The target was the FAD-binding FR-type domain of NADH-cytochrome b5 reductase 2 from Scheffersomyces stipitis.

Target sequence: DEWIDLKLISSHDLSHDTKHLVFELPNKDDVSGLVTASLLMTKFVTPKGSNVIRPYTPVSDTEQAGTIDFVVKKYEGGKMSSHIHDLKPNDTLSFKGPFVKWKWE

Starting minibinder, 73 residues: SKEELRRIAIRVAAIMLKEFDSVSFVSRDGKFIAVGFRENEDRSVDSLERELRRSVPDFRISVNGNRIEFVRQ

This is the structural model for those sequences.
């Protein structure tokens, strides 16, 4: 239930506006712990001190150990999507979750 | 392999984001399932389905609303 900073390991372009990003989990044996259709909240703090908080759903398997993958489309005026696209390896992003969006039937 | 499935999930996500706002993946019961979320659920996914079939030809694709199931053939 707390914000956790995760380190970006890699960022790769999939297209002109879409990137694949891999973040490191705190321990190599950790898994995301996500259940079906869960989301994670992401946070960064602007230079002026304002929080930007947006939900993202990882694309990696829930049992993937040590890392977590996202595919993020950048859109004009999107503060978080732009921030994520500007991240470099070893930068961090704050995450909190998981939050269940819906359940499997 | 897990690495192969990871690469396929990334490719599928990039394609699905053309029509969906976000995409989630889960491996369950021997199936690979992609779940899309979008504001307008009435939009057709026919061209998306065709592009997916071209991109992952080793899988049988079944579309059920906002769920797309991939079963290796």
């Amino acid at each position: 239930d707390e914000w956790i900073d995760l380190k970006l390991i890699s960022s790769h372009d999939l297209s002109h506006d879409t990137k694949h990003l891999v973040f490191e989990l705190p321990n190599k044996d950790d898994v995301s712990g996500l259940v079906t259709a869960s989301l994670l909240m992401t946070k960064f703090v602007t230079p002026k001190g304002s929080n930007v908080i947006r939900p993202y759903t990882p694309v990696s398997d829930t049992e993937q150990a040590g890392t977590i993958d996202f595919v993020v489309k950048k859109y004009e005026g999107g503060k978080m999507s732009s921030h994520i696209h500007d991240l470099k390896p070893n930068d961090t992003l704050s995450f909190k979750g998981p939050f269940v969006k819906w359940k499997w039937e | 392999s897990k690495e192969e499935l990871r690469r396929i999930a990334i490719r599928v996500a990039a394609i699905m984001l053309k029509e969906f706002d976000s995409v989630s993946f889960v491996s369950r019961d021997g199936k690979f399932i992609a779940v899309g979320f979008r504001e307008n659920e009435d939009r057709s996914v026919d061209s998306l389905e065709r592009e997916l079939r071209r991109s992952v030809p080793d899988f049988r694709i079944s579309v059920n609303g906002n769920r797309i199931e991939f079963v290796r053939q």

The site spanned target strands and loops. The binder's first helix lay against target Leu14, His20, Asp69 and Val71, while its strands met target Val59, Lys101, Trp102 and Trp104. All structures and outcomes were computed predictions, not laboratory measurements. Each variant was built from and compared with the best design so far, the incumbent.

## Variant 1

Binder alanine 9, which grazed target Val59 from the first helix, was changed to lysine. The variant ranked better and became the incumbent. Lys9 lightly touched target Val59 and Asp61, suggesting a favorable attraction between its amine and the aspartate.

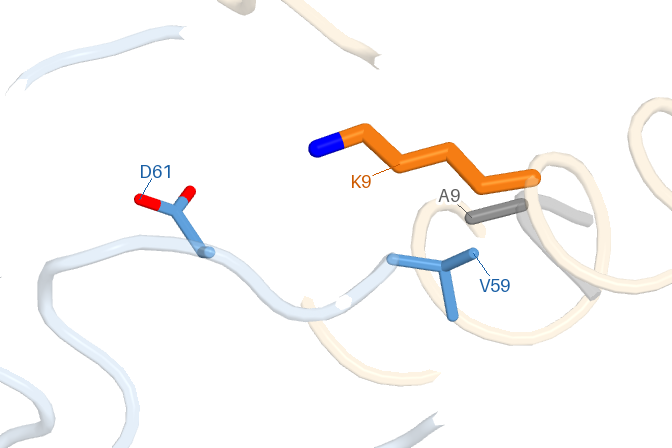
Alanine 9 to lysine beside target Val59 and Asp61, with the old side chain gray, the new one orange and target residues blue. These views use one predicted model apiece and draw its polar contacts as dashes; some don't hold up in repeat predictions, and the text doesn't count them.

## Variant 2

Binder valine 56, a loop residue without lasting target contact, was changed to alanine. The change was predicted to be harmless but offered no gain and was not kept. Alanine likewise stayed off the interface.

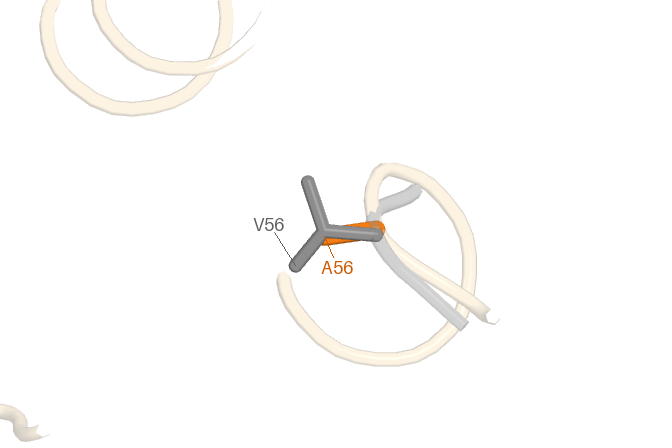
Valine 56 to alanine, with no target residue close enough to draw.

## Variant 3

Arginine 43 to lysine altered another binder loop position lacking a stable target partner. The variant ranked about the same, so the incumbent stood. Lysine preserved the charge and also found no partner.

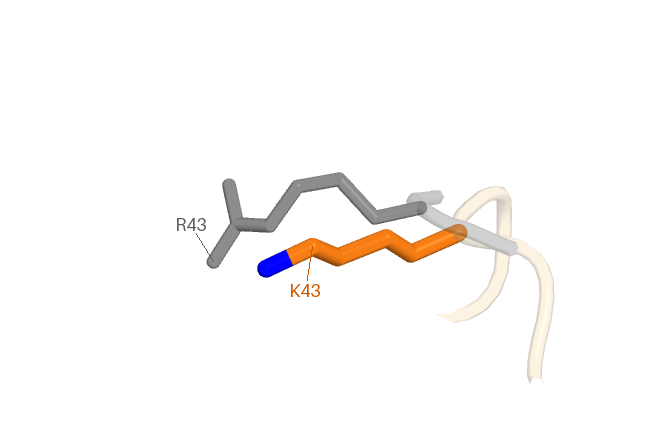
Arginine 43 to lysine, with no target residue in drawing range.

## Variant 4

Binder alanine 14, resting against target Leu14 from the first helix, was changed to isoleucine. This variant ranked far worse and was dropped. It could not be placed reliably on the target, perhaps because the branched side chain was too bulky for this close contact.

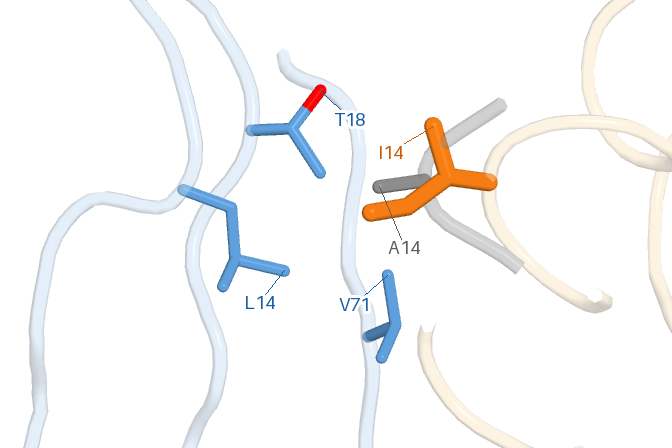
Alanine 14 to isoleucine near target Leu14, Thr18 and Val71.

## Variant 5

Three binder changes came together: lysine 2 to arginine, leucine 17 to valine and arginine 28 to alanine. In the first helix, Lys2 had no persistent contact, while Leu17 lay against target Val71 and Lys73 and made a backbone hydrogen bond to the latter. Arg28, in the first strand, rested on target Trp104.

The variant was predicted to bind more tightly, and all three changes were carried forward. Val17 kept both packing partners, but its backbone bonded to target Tyr75 instead. Binder Ser22 gained packing against target Tyr56 and hydrogen bonds to Thr57, while binder Arg2 and Ala28 made no consistent contact. The shorter valine may have let the neighboring strand settle closer, although this variant alone could not assign credit.

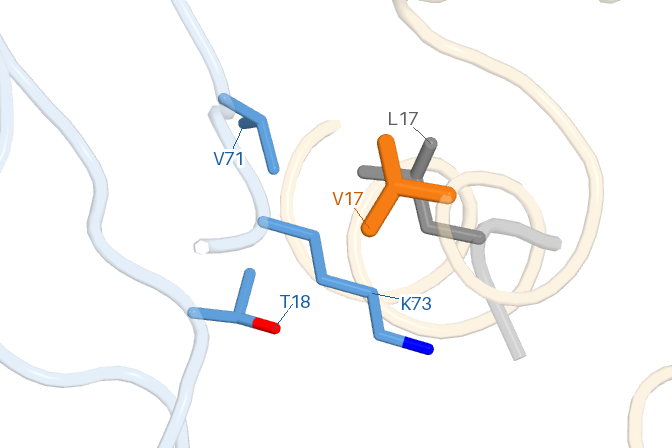
Leucine 17 to valine near target Thr18, Val71 and Lys73.

## Variant 6

This variant combined valine 17 to leucine, aspartate 21 to proline and phenylalanine 37 to arginine. Binder Val17 had contacted target Val71, Lys73 and Tyr75. In the binder's strands, Asp21 had brushed target Tyr56, Val71 and Tyr75, and Phe37 had covered target Leu39, Pro55 and Lys101.

The combination was predicted to impair binding and was discarded. Leu17 lacked the bond to target Tyr75, Pro21 only grazed that tyrosine, and Arg37 skimmed target Lys101 and Trp102. Binder Arg67 reached target Trp104, but binder Ser22 lost its recent gains. Any of the changes could have contributed.

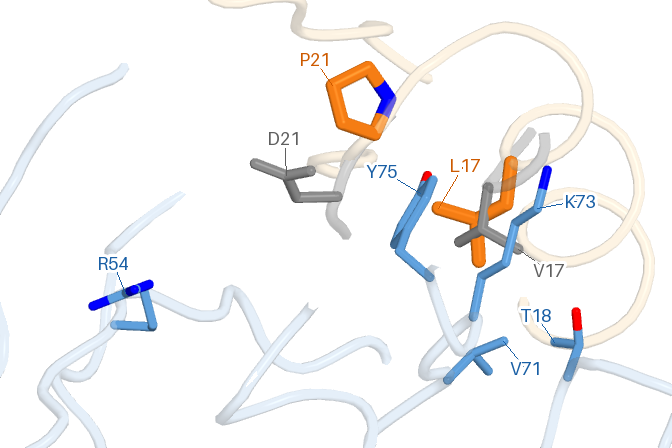
Valine 17 to leucine and aspartate 21 to proline near target Arg54, Val71, Lys73 and Tyr75.

## Variant 7

The binder received isoleucine 10 to serine, valine 17 to tryptophan and isoleucine 33 to valine. Its Ile10 had nestled among target Leu14, His20, Val59 and Val71, its Val17 against target Val71 and Lys73, and its Ile33 against target Trp104.

The variant ranked far worse and was set aside. No dependable binding arrangement emerged. Lost hydrophobic packing and crowding by tryptophan were both plausible causes, but they could not be separated.

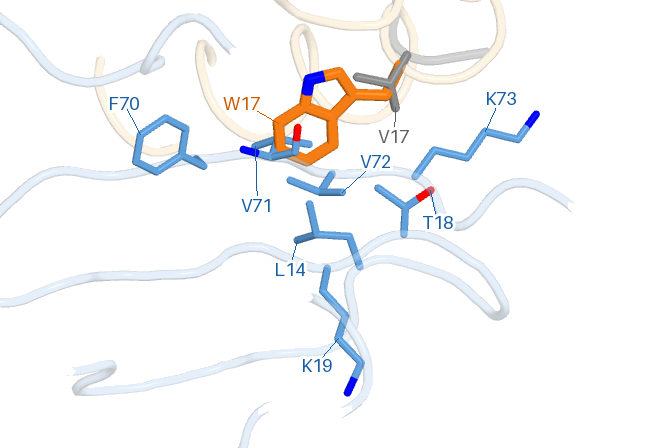
Valine 17 to tryptophan, overlaid on the incumbent's pose, near target residues including Thr18, Val71 and Lys73.

## Variant 8

Valine 17 to leucine was made alone, replacing the binder residue that packed against target Val71 and Lys73 and bonded to Tyr75. The variant was predicted to bind more weakly, so valine stayed. Leu17 still touched target Val71, but its backbone bond returned to target Lys73. Binder Phe20 lost its backbone bond to target Tyr75. Binder Ser22 gained a bond to target Lys101 while losing target Tyr56 and the Thr57 backbone. This reversal supported valine as a contributor in variant 5.

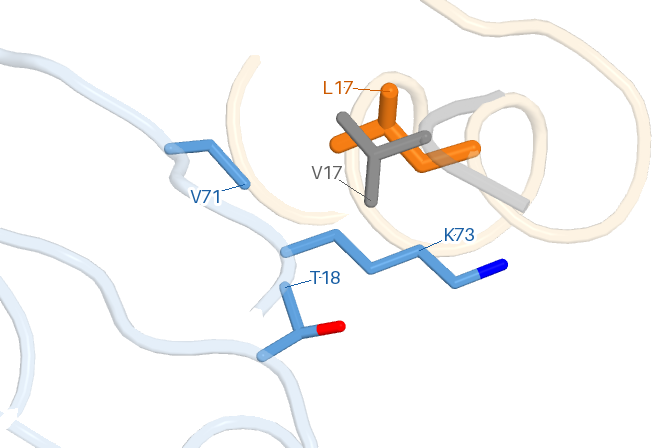
Valine 17 to leucine beside target Thr18, Val71 and Lys73.

## Variant 9

Binder serine 27, a first-strand residue with no sustained target contact, was changed to lysine. The change was predicted to be helpful and entered the incumbent. Lys27 also stayed clear of the target, and binder Ser22 and Val23 each lost a hydrogen bond to target Thr57. The contacts did not explain the gain.

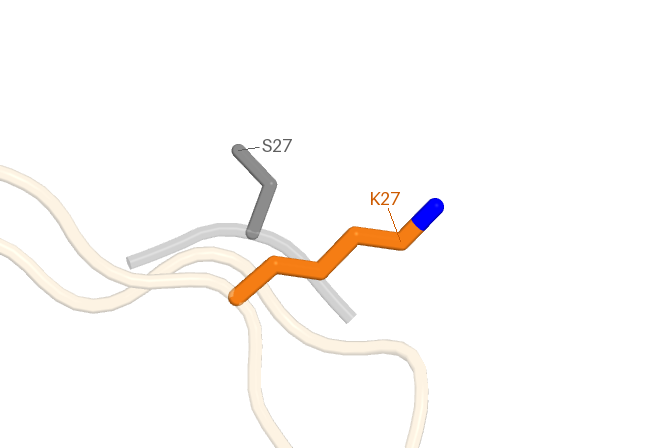
Serine 27 to lysine, with no target residue near enough to show.

## Variant 10

Serine 24 to aspartate altered a residue in the binder's first strand that sat against target Ala37 and Thr57. Predicted to bind far worse, the variant was rejected. Asp24 kept both partners and bonded to the target Ala37 backbone, and binder Val35 reached target Trp104. However, binder Ser22 came away from target Tyr56 and Thr57. Accommodating a larger, charged group may have displaced the strand.

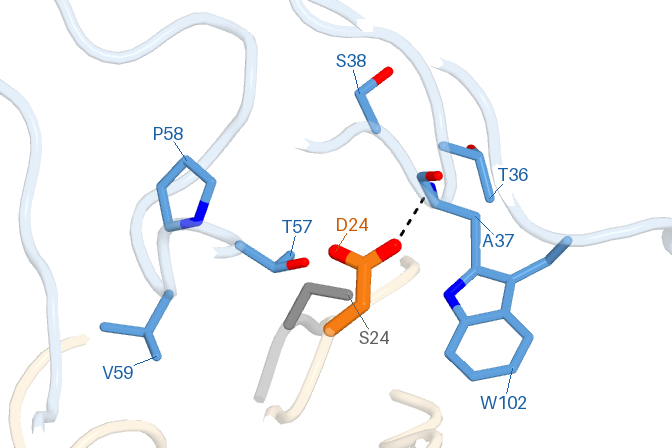
Serine 24 to aspartate among target residues including Ala37, Thr57 and Trp102.

## Variant 11

Binder phenylalanine 37, lying against target Leu39, Pro55 and Lys101, was changed to arginine alone. The variant ranked worse and was not kept. Arg37 only brushed target Leu39 and Thr57, and binder Val17, Phe20 and Ser22 lost contacts. A flexible, charged side chain probably suited this largely nonpolar patch less well than an aromatic ring.

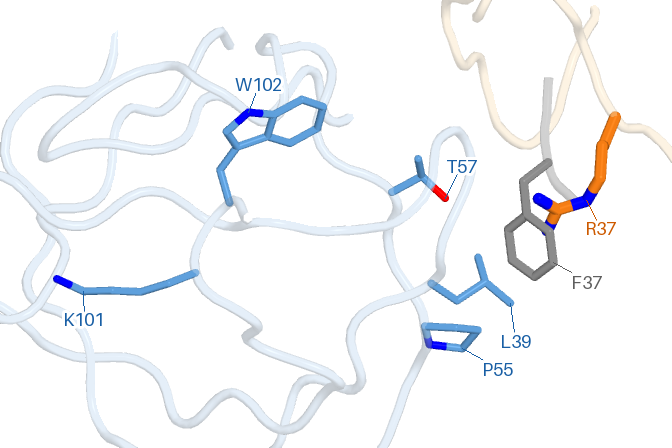
Phenylalanine 37 to arginine near target Leu39, Pro55, Thr57, Lys101 and Trp102.

## Variant 12

Binder glycine 36, in slight contact with target Trp102 from the second strand, was changed to isoleucine. This was predicted to be very harmful, and glycine was retained. Ile36 still only grazed that tryptophan. Binder Ser24 gained a bond to the target Ala37 backbone, but binder Phe20 and Ser22 lost contacts. The added bulk may have acted indirectly by disturbing the binder's own packing.

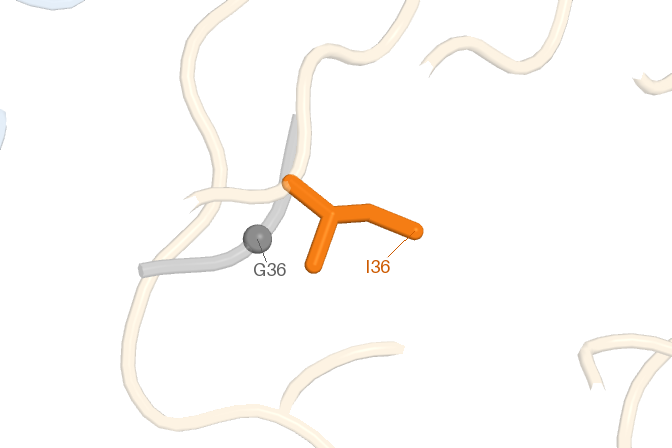
Glycine 36 to isoleucine, with no target residue close enough to appear.

## Variant 13

Binder valine 35, which leaned on target Trp102, was changed to leucine. Predicted binding was essentially unchanged, and the incumbent remained. Leu35 traded that packing for a light touch on target Ala37, suggesting some tolerance at this position.

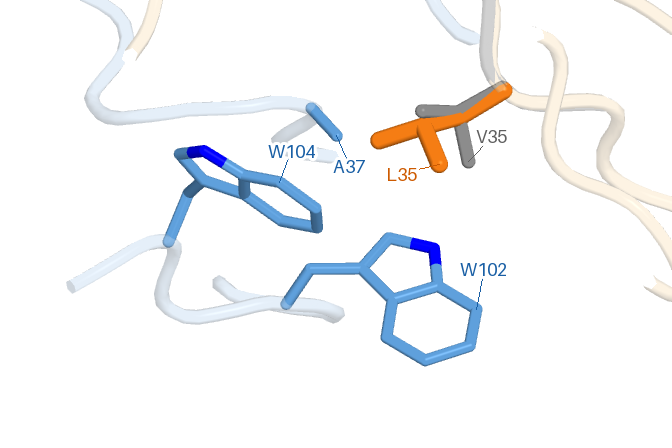
Valine 35 to leucine near target Ala37, Trp102 and Trp104.

## Variant 14

Valine 17 to glutamine, valine 23 to threonine and phenylalanine 37 to tyrosine were made together. Binder Val17 had engaged target Val71, Lys73 and Tyr75; binder Val23 had skimmed target Thr57, Pro58 and Val59; and binder Phe37 had covered target Leu39, Pro55 and Lys101.

The variant ranked far worse and was dropped. Its placement on the target was uncertain. Each change added a polar group that might be costly to bury, but none was isolated.

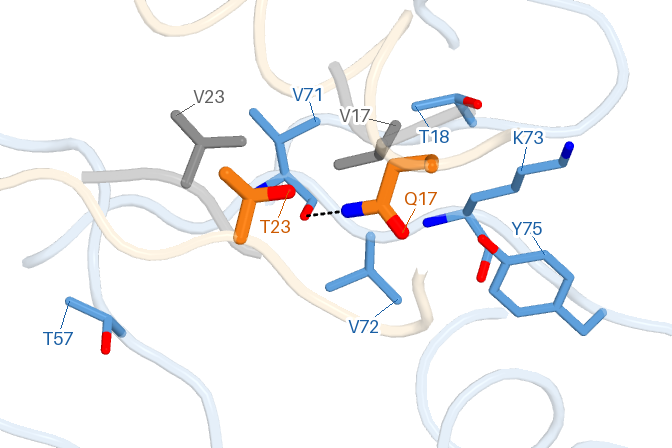
Valine 17 to glutamine and valine 23 to threonine near target Thr57, Val71, Lys73 and Tyr75.

## Variant 15

Valine 17 to leucine was repeated, now with Lys27 in the binder. The valine again had target Val71, Lys73 and Tyr75 as partners. The variant was predicted to bind far more weakly and was rejected. Leucine kept the packing but bonded to target Lys73 instead of Tyr75, and the contacts of binder Phe20 and Ser22 shifted as in variant 8. The longer side chain again appeared to unseat the adjoining strand.

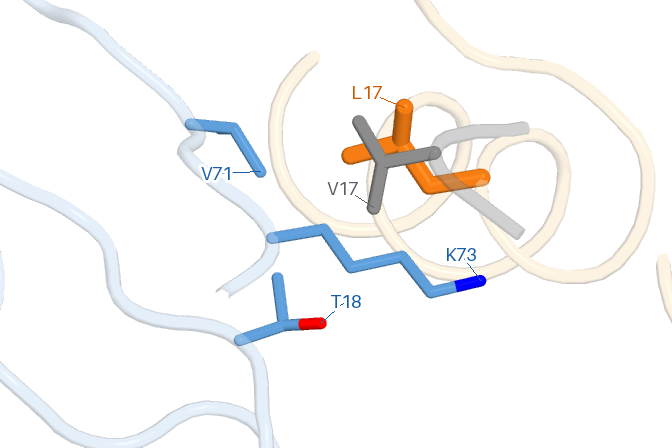
Valine 17 to leucine with target Thr18, Val71 and Lys73.

## Variant 16

Binder isoleucine 10, packed against target Leu14, His20 and Val71, was changed to valine. The change was predicted to impair binding greatly and was not adopted. Val10 kept the same partners, yet binder Val17, Phe20 and Ser22 lost contacts with target Val71, Tyr75 and Tyr56, respectively. Removing one carbon may have shifted how the helix sat.

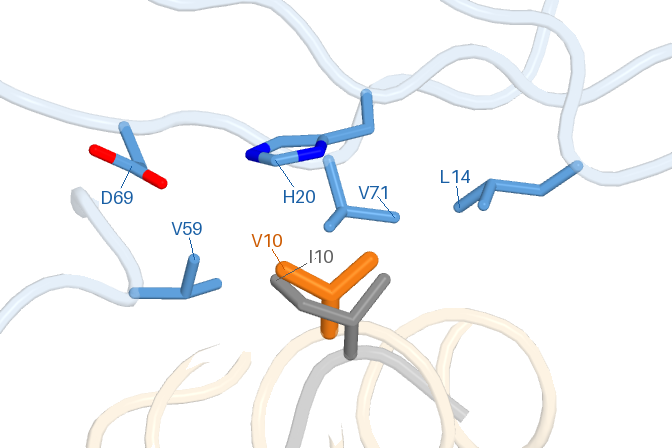
Isoleucine 10 to valine near target Leu14, His20, Val59, Asp69 and Val71.

## Resulting design and target preferences

Variant 9 was the best overall and ranked far better than the start. It carried lysine 2 to arginine, alanine 9 to lysine, leucine 17 to valine, serine 27 to lysine and arginine 28 to alanine.

Final sequence: SREELRRIKIRVAAIMVKEFDSVSFVKADGKFIAVGFRENEDRSVDSLERELRRSVPDFRISVNGNRIEFVRQ

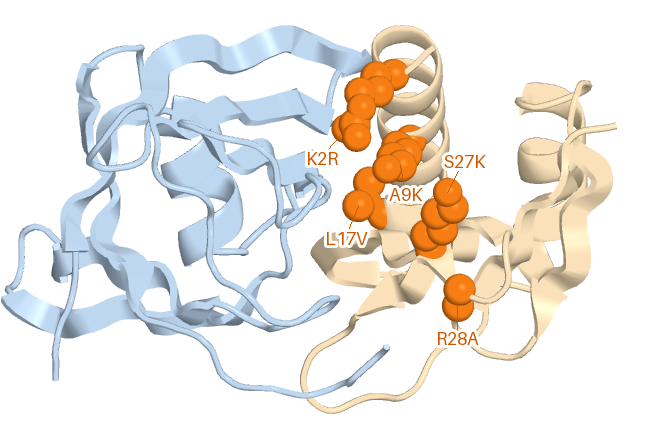
The final complex, with the target pale blue, the binder pale orange and side chains differing from the start as orange spheres.

The final interface was modelled with confidence. On the binder's helix, the predictions favored closely sized nonpolar residues: Ile10 against target Leu14, His20 and Val71, small Ala13 and Ala14 beside it, and Val17 against target Val71 and Lys73. Positive side chains suited the acidic edge, where binder Arg6 and Lys9 formed salt bridges with target Asp69 and Asp61, respectively, in the final model.

On the binder's strands, the predictions favored small, neutral Ser22 and Ser24 against target Thr57, a backbone bond from Phe20 to target Tyr75, and aromatic Phe37 over target Leu39, Pro55 and Lys101. Nonpolar binder Val26, Ala28, Ile33 and Val35 covered target Trp102 and Trp104, while binder Lys27 was favored without a clear structural reason.

The predictions disfavored added bulk at binder positions 14, 17 and 36, a shorter side chain at 10, aspartate at 24 and arginine at 37. Poorer variants repeatedly lost the contacts of binder Phe20 and Ser22, suggesting that a side chain had to fit locally while also leaving this strand seated.